The surface that this binder covered was a largely hydrophobic helix face, bordered by charged side chains, together with neighbouring loops and the start of another helix. It belonged to a histidine kinase from Burkholderiaceae, of which the sequence here may be a single domain. The binder was a helical miniprotein of 65 residues. All the structures and binding effects that follow came from computation, and none from measurement.

The target sequence: MTRRPVEADYDQFALWNPKHVLTPMVNRRVVIAHRDPMIGESFVLLLGLKRLAAQHMMDVDGLTVLIDDRHPQALMIDTRLGIGGHSGFVRKLSDNPTHAAMLLLALSNFLPEDPVSTLQEAGYDGHCRRPCAMWRVSEVLGDFFAPLARR

The starting binder: SFLAKYRRHPFMVRWALNQFVESPNPEDRKLGRSALAVVDDDEERFPEYNDDMGYEDFKRRLDEI

Folding the sequences together gives this model.
């Protein structure tokens, strides 16, 4: 049989640290950090169709305050914003026990490739390589918000 | 409303709805087809002075999604 690690083989999606939301909340809050407002607003609209309360930020400068005020359960961060191992922001979130249940996803480069090992060292839980199929993004988030007894 | 938000980025939103139509999840496909039907009806009833600059802008941004 083919033994193919899904998404860990540089596919469009890989989730090396799967998580599930700890507390069922009325609002399933997701933050999307992406510099392009047309792309970010479209993500927000389409994730809203899936009953996710998505919010777009054009950079990461306000993310710490937003996290403390709004308690997002998942973050998707475009690696072109310079976030990761170089800035240390994502590592700080990953290492913080207060945010241990937060899902941290990279919107990562295909070419030149953002290596999975670099994304892992930066503190991400997984990645969606650009260009991102919206249904794959929706699937990853849906699994994260699904009850633990999912079948 | 959905239509008001759609009209801000019509080409990008339509592109993304077509991604839902291609989903392996049948509920996603149903959602995508239903939303596209609403969009198609809106465009038929309110003829597009679709901004050609909006389409060209969308095409330039496709590589950045």
């Amino acid at each position: 049989m083919t033994r193919r690690p899904v998404e860990a083989d540089y596919d469009q999606f890989a989730l090396w640290n799967p998580k599930h939301v700890l507390t069922p909340m009325v609002n399933r809050r997701v933050v999307i950090a992406h510099r392009d407002p047309m792309i970010g607003e479209s993500f927000v609209l389409l994730l809203g169709l899936k009953r996710l309360a998505a919010q777009h930020m054009m950079d990461v400068d306000g993310l710490t305050v937003l996290i403390d005020d709004r308690h997002p359960q998942a973050l998707m961060i475009d690696t072109r914003l310079g976030i990761g191992g170089h800035s240390g922001f994502v590592r700080k979130l990953s290492d913080n026990p207060t945010h241990a249940a937060m899902l941290l996803l990279a919107l990562s480069n295909f070419l030149p490739e953002d290596p999975v090992s670099t994304l892992q060292e930066a503190g991400y839980d997984g990645h969606c390589r650009r260009p991102c199929a919206m249904w794959r993004v929706s699937e990853v988030l849906g699994d994260f918000f699904a009850p633990l007894a999912r079948r | 409303s959905f239509l008001a938000k759609y009209r801000r980025h019509p080409f990008m939103v339509r592109w993304a709805l077509n991604q839902f139509v291609e989903s392996p999840n049948p509920e996603d496909r149903k959602l995508g087809r239903s939303a596209l039907a609403v969009v198609d009806d809106d465009e038929e009833r309110f003829p597009e002075y679709n901004d050609d600059m909006g389409y060209e802008d969308f095409k330039r941004r496709l590589d950045e999604i």

In the starting model, the binder's Phe2, Lys5 and Val13 lay against target Leu45, and its Ala16 and Leu17 against target Leu46. Its second helix continued through Phe20 toward target Met134 and Trp135, while its C-terminal end reached target Asp36, Ile39 and Arg80. Each new design was made from the best one so far, the parent, and compared with it.

The first design, D63E, was predicted to be neutral. Neither aspartate nor glutamate at this position in the binder's fourth helix held a steady contact with the target, so the longer side chain apparently had little to act on. The starting sequence remained the parent.

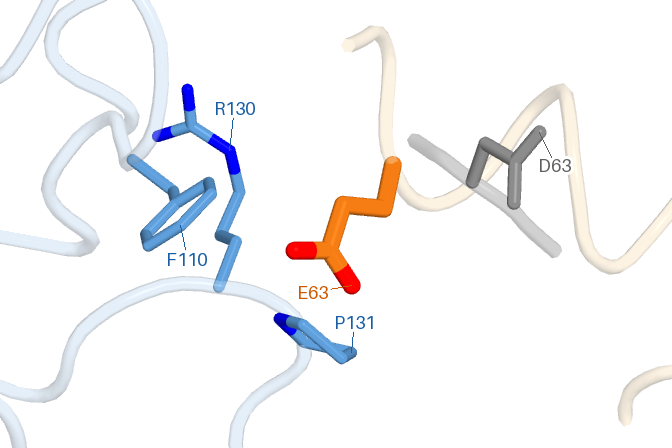
D63E is shown near target Phe110, Arg130 and Pro131, with the old side chain gray, the new one orange and the target's residues blue. Throughout, dashed lines are the polar contacts of just the one model drawn; the description keeps to bonds found in a majority of the models.

P24R+R61L ranked lower, and its placement on the target was uncertain. The binder's loop residue Pro24 had rested on target Trp135, while its Arg61 had lain against target Met38 and formed a salt bridge with Asp36. Leucine cannot supply that charge pair, though either substitution could have been responsible.

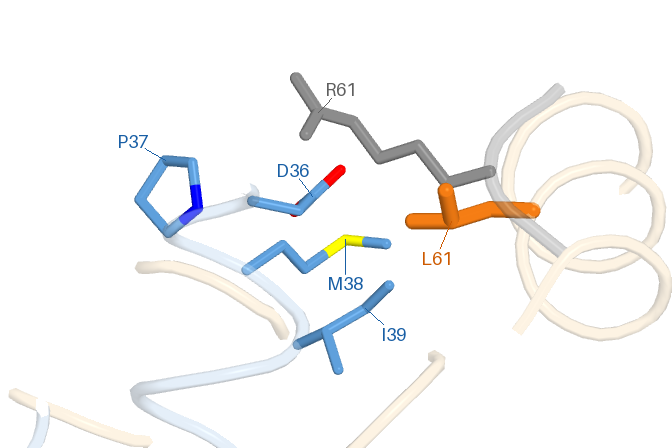
R61L is shown beside target Asp36, Pro37, Met38 and Ile39.

K5R+A16V+L17Q+S23A was predicted to impair binding and gave no reliable complex. Binder Lys5 had touched target Leu45, and binder Ser23 target Trp135. In the binder's second helix, Ala16 and Leu17 had both met target Leu46. A branched valine might have crowded that spot, and a polar glutamine might have suited it poorly, but the effects could not be separated.

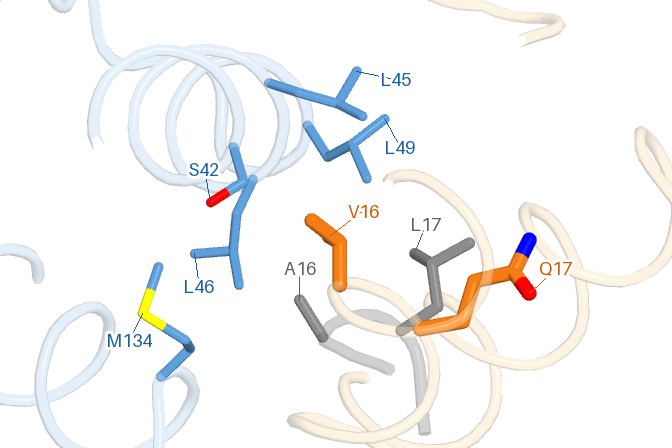
A16V and L17Q are shown with target Ser42, Leu45, Leu46, Leu49 and Met134.

With R8L+H9E+M12L+D28V, predicted binding was weaker, and no dependable binding mode emerged. The substitutions removed the side chains that had linked binder Arg8 and His9 to target Glu41, and binder Asp28 to target Lys50. They also reshaped position 12, next to target Met38 and Ser42. A glutamate at position 9 may additionally have been repelled by target Glu41.

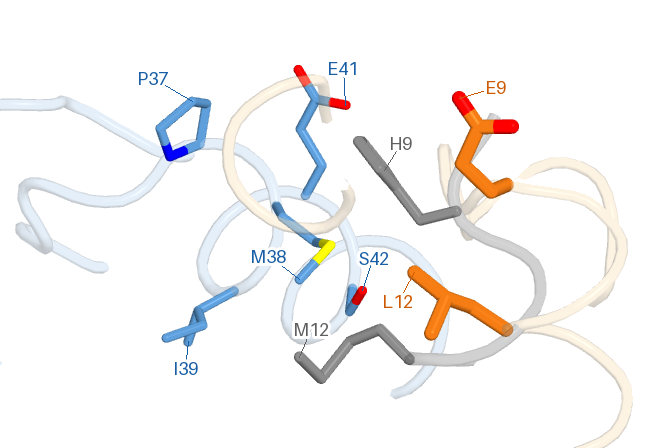
H9E and M12L, laid onto the earlier design's pose, are shown with target Pro37, Met38, Ile39, Glu41 and Ser42.

K5Y+F20S scored below the parent and could not be placed with confidence. Binder Phe20 had spread its ring across target Lys50, Met134 and Trp135, a surface that serine is too small to cover. That was a plausible cause, although the binder's Lys5, beside target Leu45, had changed too.

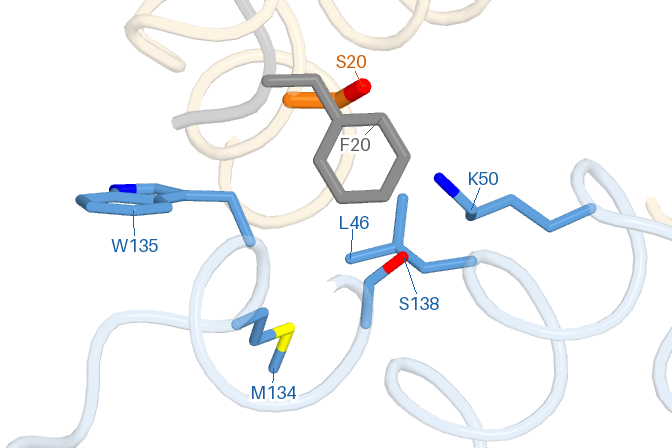
F20S is shown with target Leu46, Lys50, Met134, Trp135 and Ser138.

E64D left the ranking essentially unchanged. Near the end of the binder's fourth helix, Glu64 had sat close to the like charge of target Asp36. The shorter aspartate avoided that approach and kept the backbone hydrogen bond to target Arg80, but the relief was apparently too small to matter. The substitution was not kept.

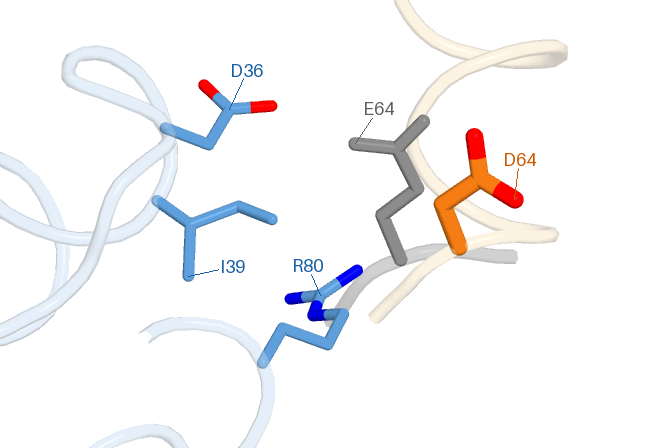
E64D is shown with target Asp36, Ile39 and Arg80.

D28L was predicted to improve binding greatly. Asp28, in the binder's third helix, had formed a salt bridge with target Lys50. Leucine instead packed against that lysine and against target Trp135 and Glu139. Lysine and glutamate both have nonpolar stems, and covering these along with the tryptophan ring was probably worth more than an exposed charge pair.

Contacts shifted elsewhere as well. Binder Trp15 met target Met134, binder Ala16 met target Ser42, and the binder's Lys5 took over from its Arg8 and His9 as the partner of target Glu41. This design became the parent.

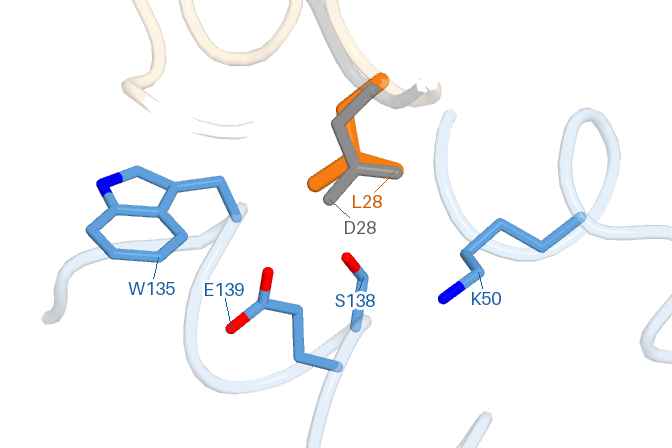
D28L is shown with target Lys50, Trp135, Ser138 and Glu139.

E64D+I65F ranked about level with the new parent. At the binder's C-terminus, phenylalanine kept isoleucine's contacts with target Ile39 and Cys132, gave up Pro131, and reached Phe43 and Met134. Binder Asp64 kept the backbone hydrogen bond to target Arg80 but lost the glutamate's salt bridges to target Arg35 and Arg80. Gains and losses may have cancelled, and neither substitution was carried forward.

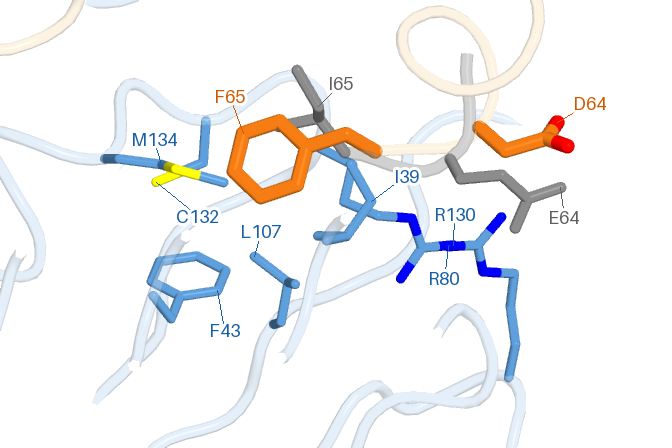
I65F and E64D are shown with target Ile39, Phe43, Arg80, Leu107, Arg130, Cys132 and Met134.

For F20L+E64M, predicted binding was much weaker, with no trustworthy pose. In this parent, binder Phe20 lay among target Leu46, Leu49, Lys50, Trp135 and Ser138, and leucine would probably have filled that space less fully. Methionine at position 64, meanwhile, lacked the charge to pair with target Arg35 and Arg80.

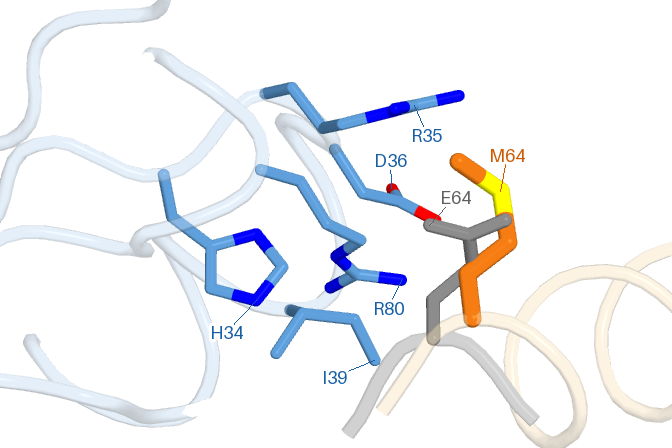
E64M is shown with target His34, Arg35, Asp36, Ile39 and Arg80.

F20S on its own ranked far lower, and again the model could not settle on a complex. Here the loss could be assigned to one position. The phenylalanine had bridged the target's Leu46 and Leu49 on one helix and its Trp135 on another, so a small polar residue presumably left a hole in the middle of the interface.

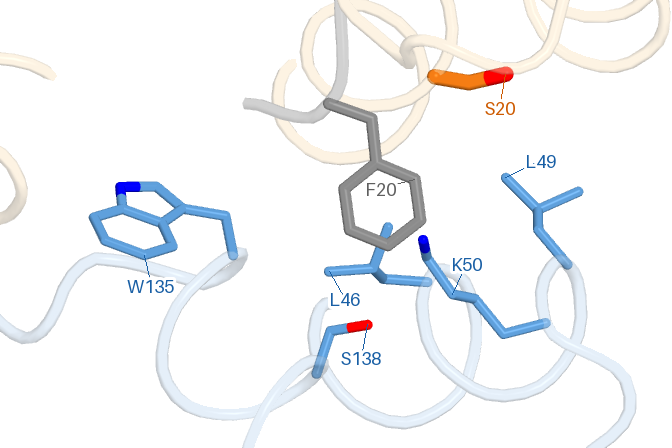
F20S is shown with target Leu46, Leu49, Lys50, Trp135 and Ser138.

K5R+L17P+S23K+L28K was predicted to be strongly deleterious, and its position on the target was unresolved. Binder Lys5 had paired with target Glu41, and binder Ser23 had touched target Trp135. Proline risked breaking the second helix where Leu17 met target Leu45, and lysine at position 28 brought a positive charge toward target Lys50. Several causes were therefore plausible.

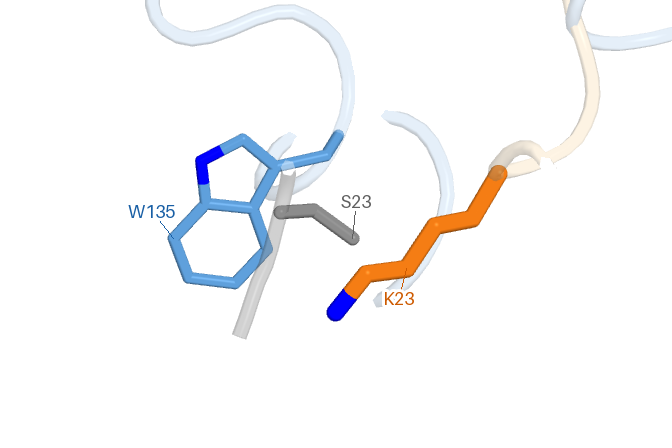
S23K, laid onto the earlier design's pose, is shown beside target Trp135.

F20P+S23A scored far below the parent, without a credible binding mode. Proline removed the aromatic ring from between target Leu46 and Trp135 and may also have distorted the binder's helix. Since losing Phe20 had already been costly by itself, the milder change at binder Ser23, beside target Trp135, was not needed to explain the result.

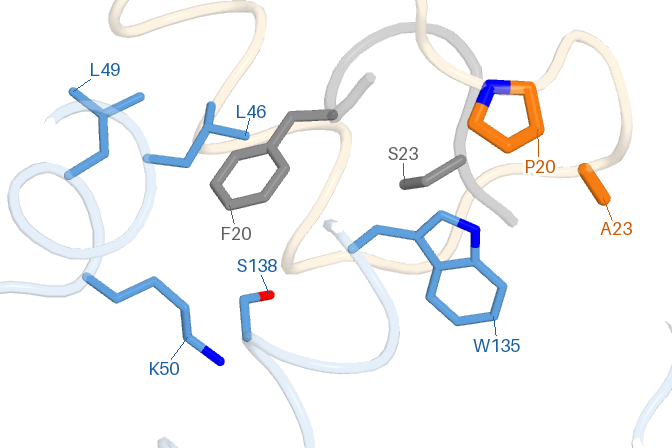
F20P and S23A, laid onto the earlier design's pose, are shown with target Leu46, Leu49, Lys50, Trp135 and Ser138.

F2L+K5L+P24F+A35I ranked much lower, and no arrangement of the two chains was convincing. Binder Phe2 had touched target Leu45, and binder Lys5 had formed a salt bridge with target Glu41. The binder's Pro24 and Ala35, against target Trp135 and Leu49 respectively, both gave way to bulkier residues. All the replacements were hydrophobic, which suggested that hydrophobicity without the right shape was insufficient.

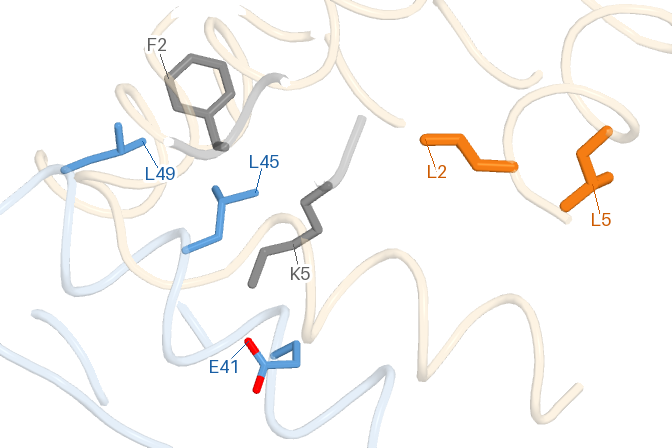
K5L and F2L, laid onto the earlier design's pose, are shown with target Glu41, Leu45 and Leu49.

P47G+I65Y was predicted to be beneficial. Binder position 47, in a loop, had no lasting target contact before or after. Tyrosine at position 65 kept the packing on target Ile39 and Pro131 and extended it to Phe43 and Met134. It also hydrogen bonded to the backbone of target Cys132 and, through its own backbone, to target Arg80 and Arg130, while binder Glu64 lost its salt bridge to that Arg80.

The phenylalanine tried earlier had reached much the same pocket without these hydrogen bonds, so a hydroxyl-bearing ring may have been the advantage. An indirect effect of the glycine could not be excluded. Both substitutions passed into the new parent.

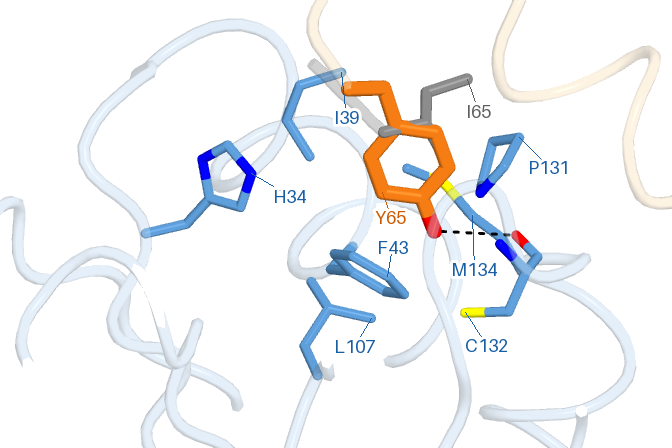
I65Y is shown with target His34, Ile39, Phe43, Leu107, Pro131, Cys132 and Met134.

K5F+H9N+M53E+E64D scored above that parent. Phenylalanine at position 5, in the binder's first helix, gave up the salt bridge to target Glu41 but lay across Glu41, Ser42 and Leu45. Binder Asn9 kept the histidine's contact with target Met38, whereas binder Glu53 lost the one methionine had made there. Binder Asp64 formed salt bridges with both target Arg35 and Arg80, where glutamate had paired only with Arg35.

Farther away, binder Gln19 gained a hydrogen bond to the backbone of target Met134. The new ring and the charge pairing may both have helped, although E64D had shown no benefit in earlier settings. All four substitutions were carried forward.

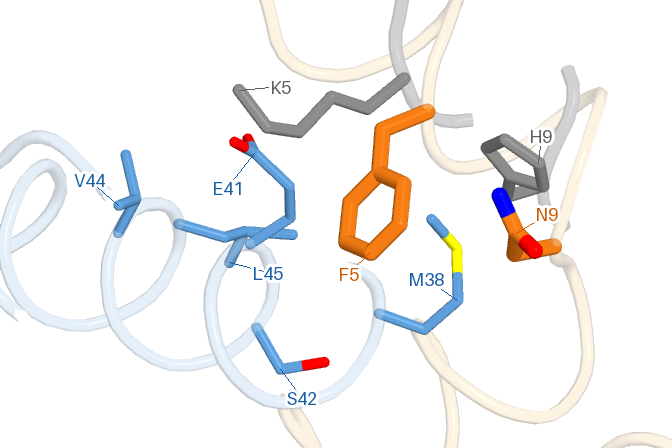
K5F and H9N are shown with target Met38, Glu41, Ser42, Val44 and Leu45.

F5W+S23I was predicted to impair binding severely and yielded no reliable pose. Tryptophan may have been too large for the place that binder Phe5 occupied over target Glu41, Ser42 and Leu45. Equally, a branched isoleucine may have fitted badly where the binder's Ser23 had met target Trp135.

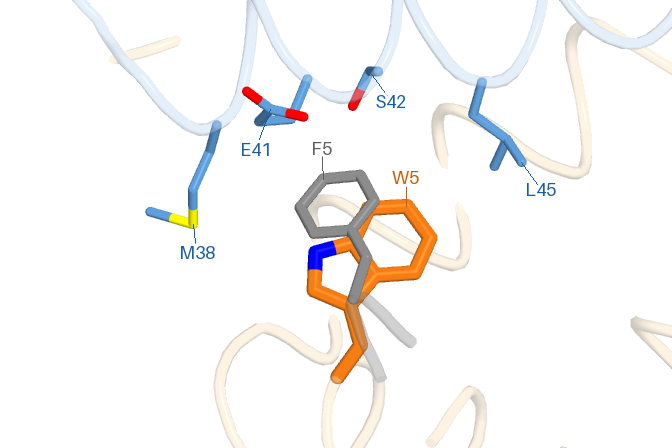
F5W is shown with target Met38, Glu41, Ser42 and Leu45.

F2H+R61Q ranked far below the parent. Binder His2 still touched target Leu45, and binder Gln61 still touched target Met38, but the salt bridge to target Asp36 was gone. The binder's Asp64 now lay close to that aspartate, suggesting that Arg61 had been balancing an acidic neighbourhood. Binder Phe5 also lost target Leu45, and binder Tyr65 its hydrogen bond to target Arg80, so both ends may have contributed.

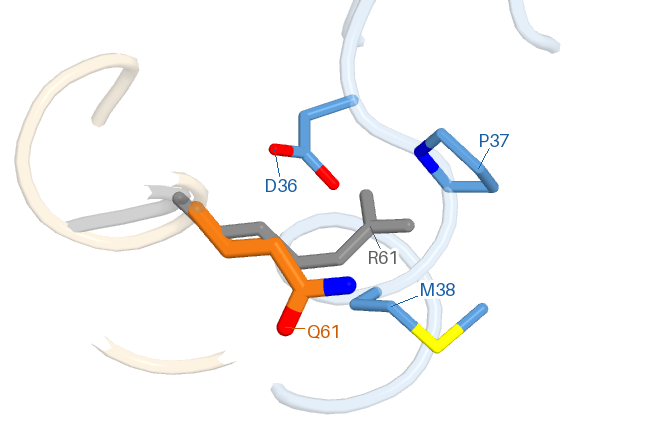
R61Q is shown with target Asp36, Pro37 and Met38.

Predicted binding was weaker with F5Y+D64Q. Binder Tyr5 kept the phenylalanine's packing and added hydrogen bonds to target Ser42 and the backbone of Met38, so its contacts did not explain the decline. Binder Gln64 kept the backbone hydrogen bond to target Arg80 but lost the salt bridges to Arg35 and Arg80, making the missing charge the likelier cause.

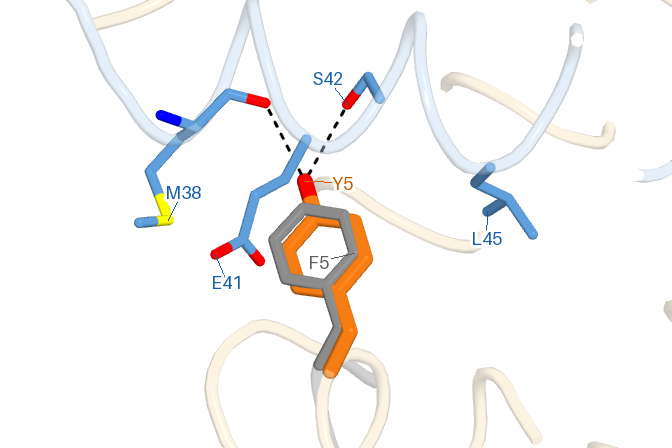
F5Y is shown with target Met38, Glu41, Ser42 and Leu45.

F5M+L17Y+F20Y+L31D scored far lower. Binder Met5 retained only target Leu45, while binder Tyr17 spread over target Leu45, Leu46 and Leu49. Binder Tyr20 hydrogen bonded to target Ser138 and the backbone of Leu46 but no longer packed on Lys50. That lysine paired with binder Asp31, where leucine had only grazed the target. The new polar bonds may not have repaid the cost of shedding water, and binder Phe2, Met12 and Gln19 lost contacts too.

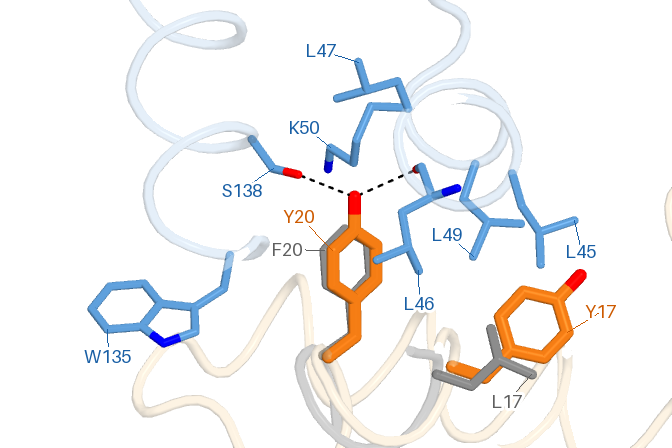
F20Y and L17Y are shown with target Leu45, Leu46, Leu47, Leu49, Lys50, Trp135 and Ser138.

The best design overall therefore carried K5F+H9N+D28L+P47G+M53E+E64D+I65Y. It ranked far above the starting binder, and its interface was predicted with confidence.

Its sequence: SFLAFYRRNPFMVRWALNQFVESPNPELRKLGRSALAVVDDDEERFGEYNDDEGYEDFKRRLDDY

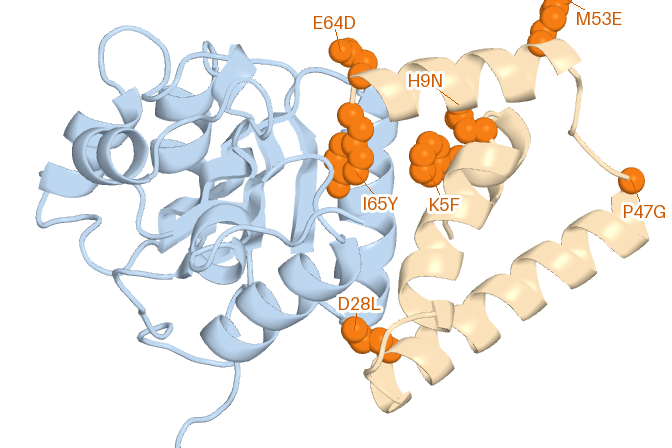
The whole final complex is shown with the target pale blue, the binder pale orange and the side chains that differ from the start as orange spheres.

For this target, the predictions favored a hydrophobic centre, with phenylalanine at binder position 20 between target Leu46, Leu49 and Trp135, and leucine at position 28 against target Lys50, Trp135 and Glu139. These two had the support of single substitutions. With less certainty, they favored phenylalanine at position 5 over target Leu45, and tyrosine at position 65, packing by target Ile39 and Phe43 and hydrogen bonding to the Cys132 backbone. At the charged rim, they favored arginine at position 61 for target Asp36, and an acidic residue at position 64 for target Arg35 and Arg80.

The clearest thing to avoid was a small polar residue in place of the binder's Phe20, and every design that replaced that ring ranked lower. Designs that neutralized position 61 or 64, put proline in the second helix, or enlarged the binder's Ser23 or Pro24 also fared poorly, though always with other substitutions present. Extra hydrogen bonds and salt bridges did not by themselves mean stronger predicted binding, and at the hydrophobic centre the predictions favored close nonpolar packing.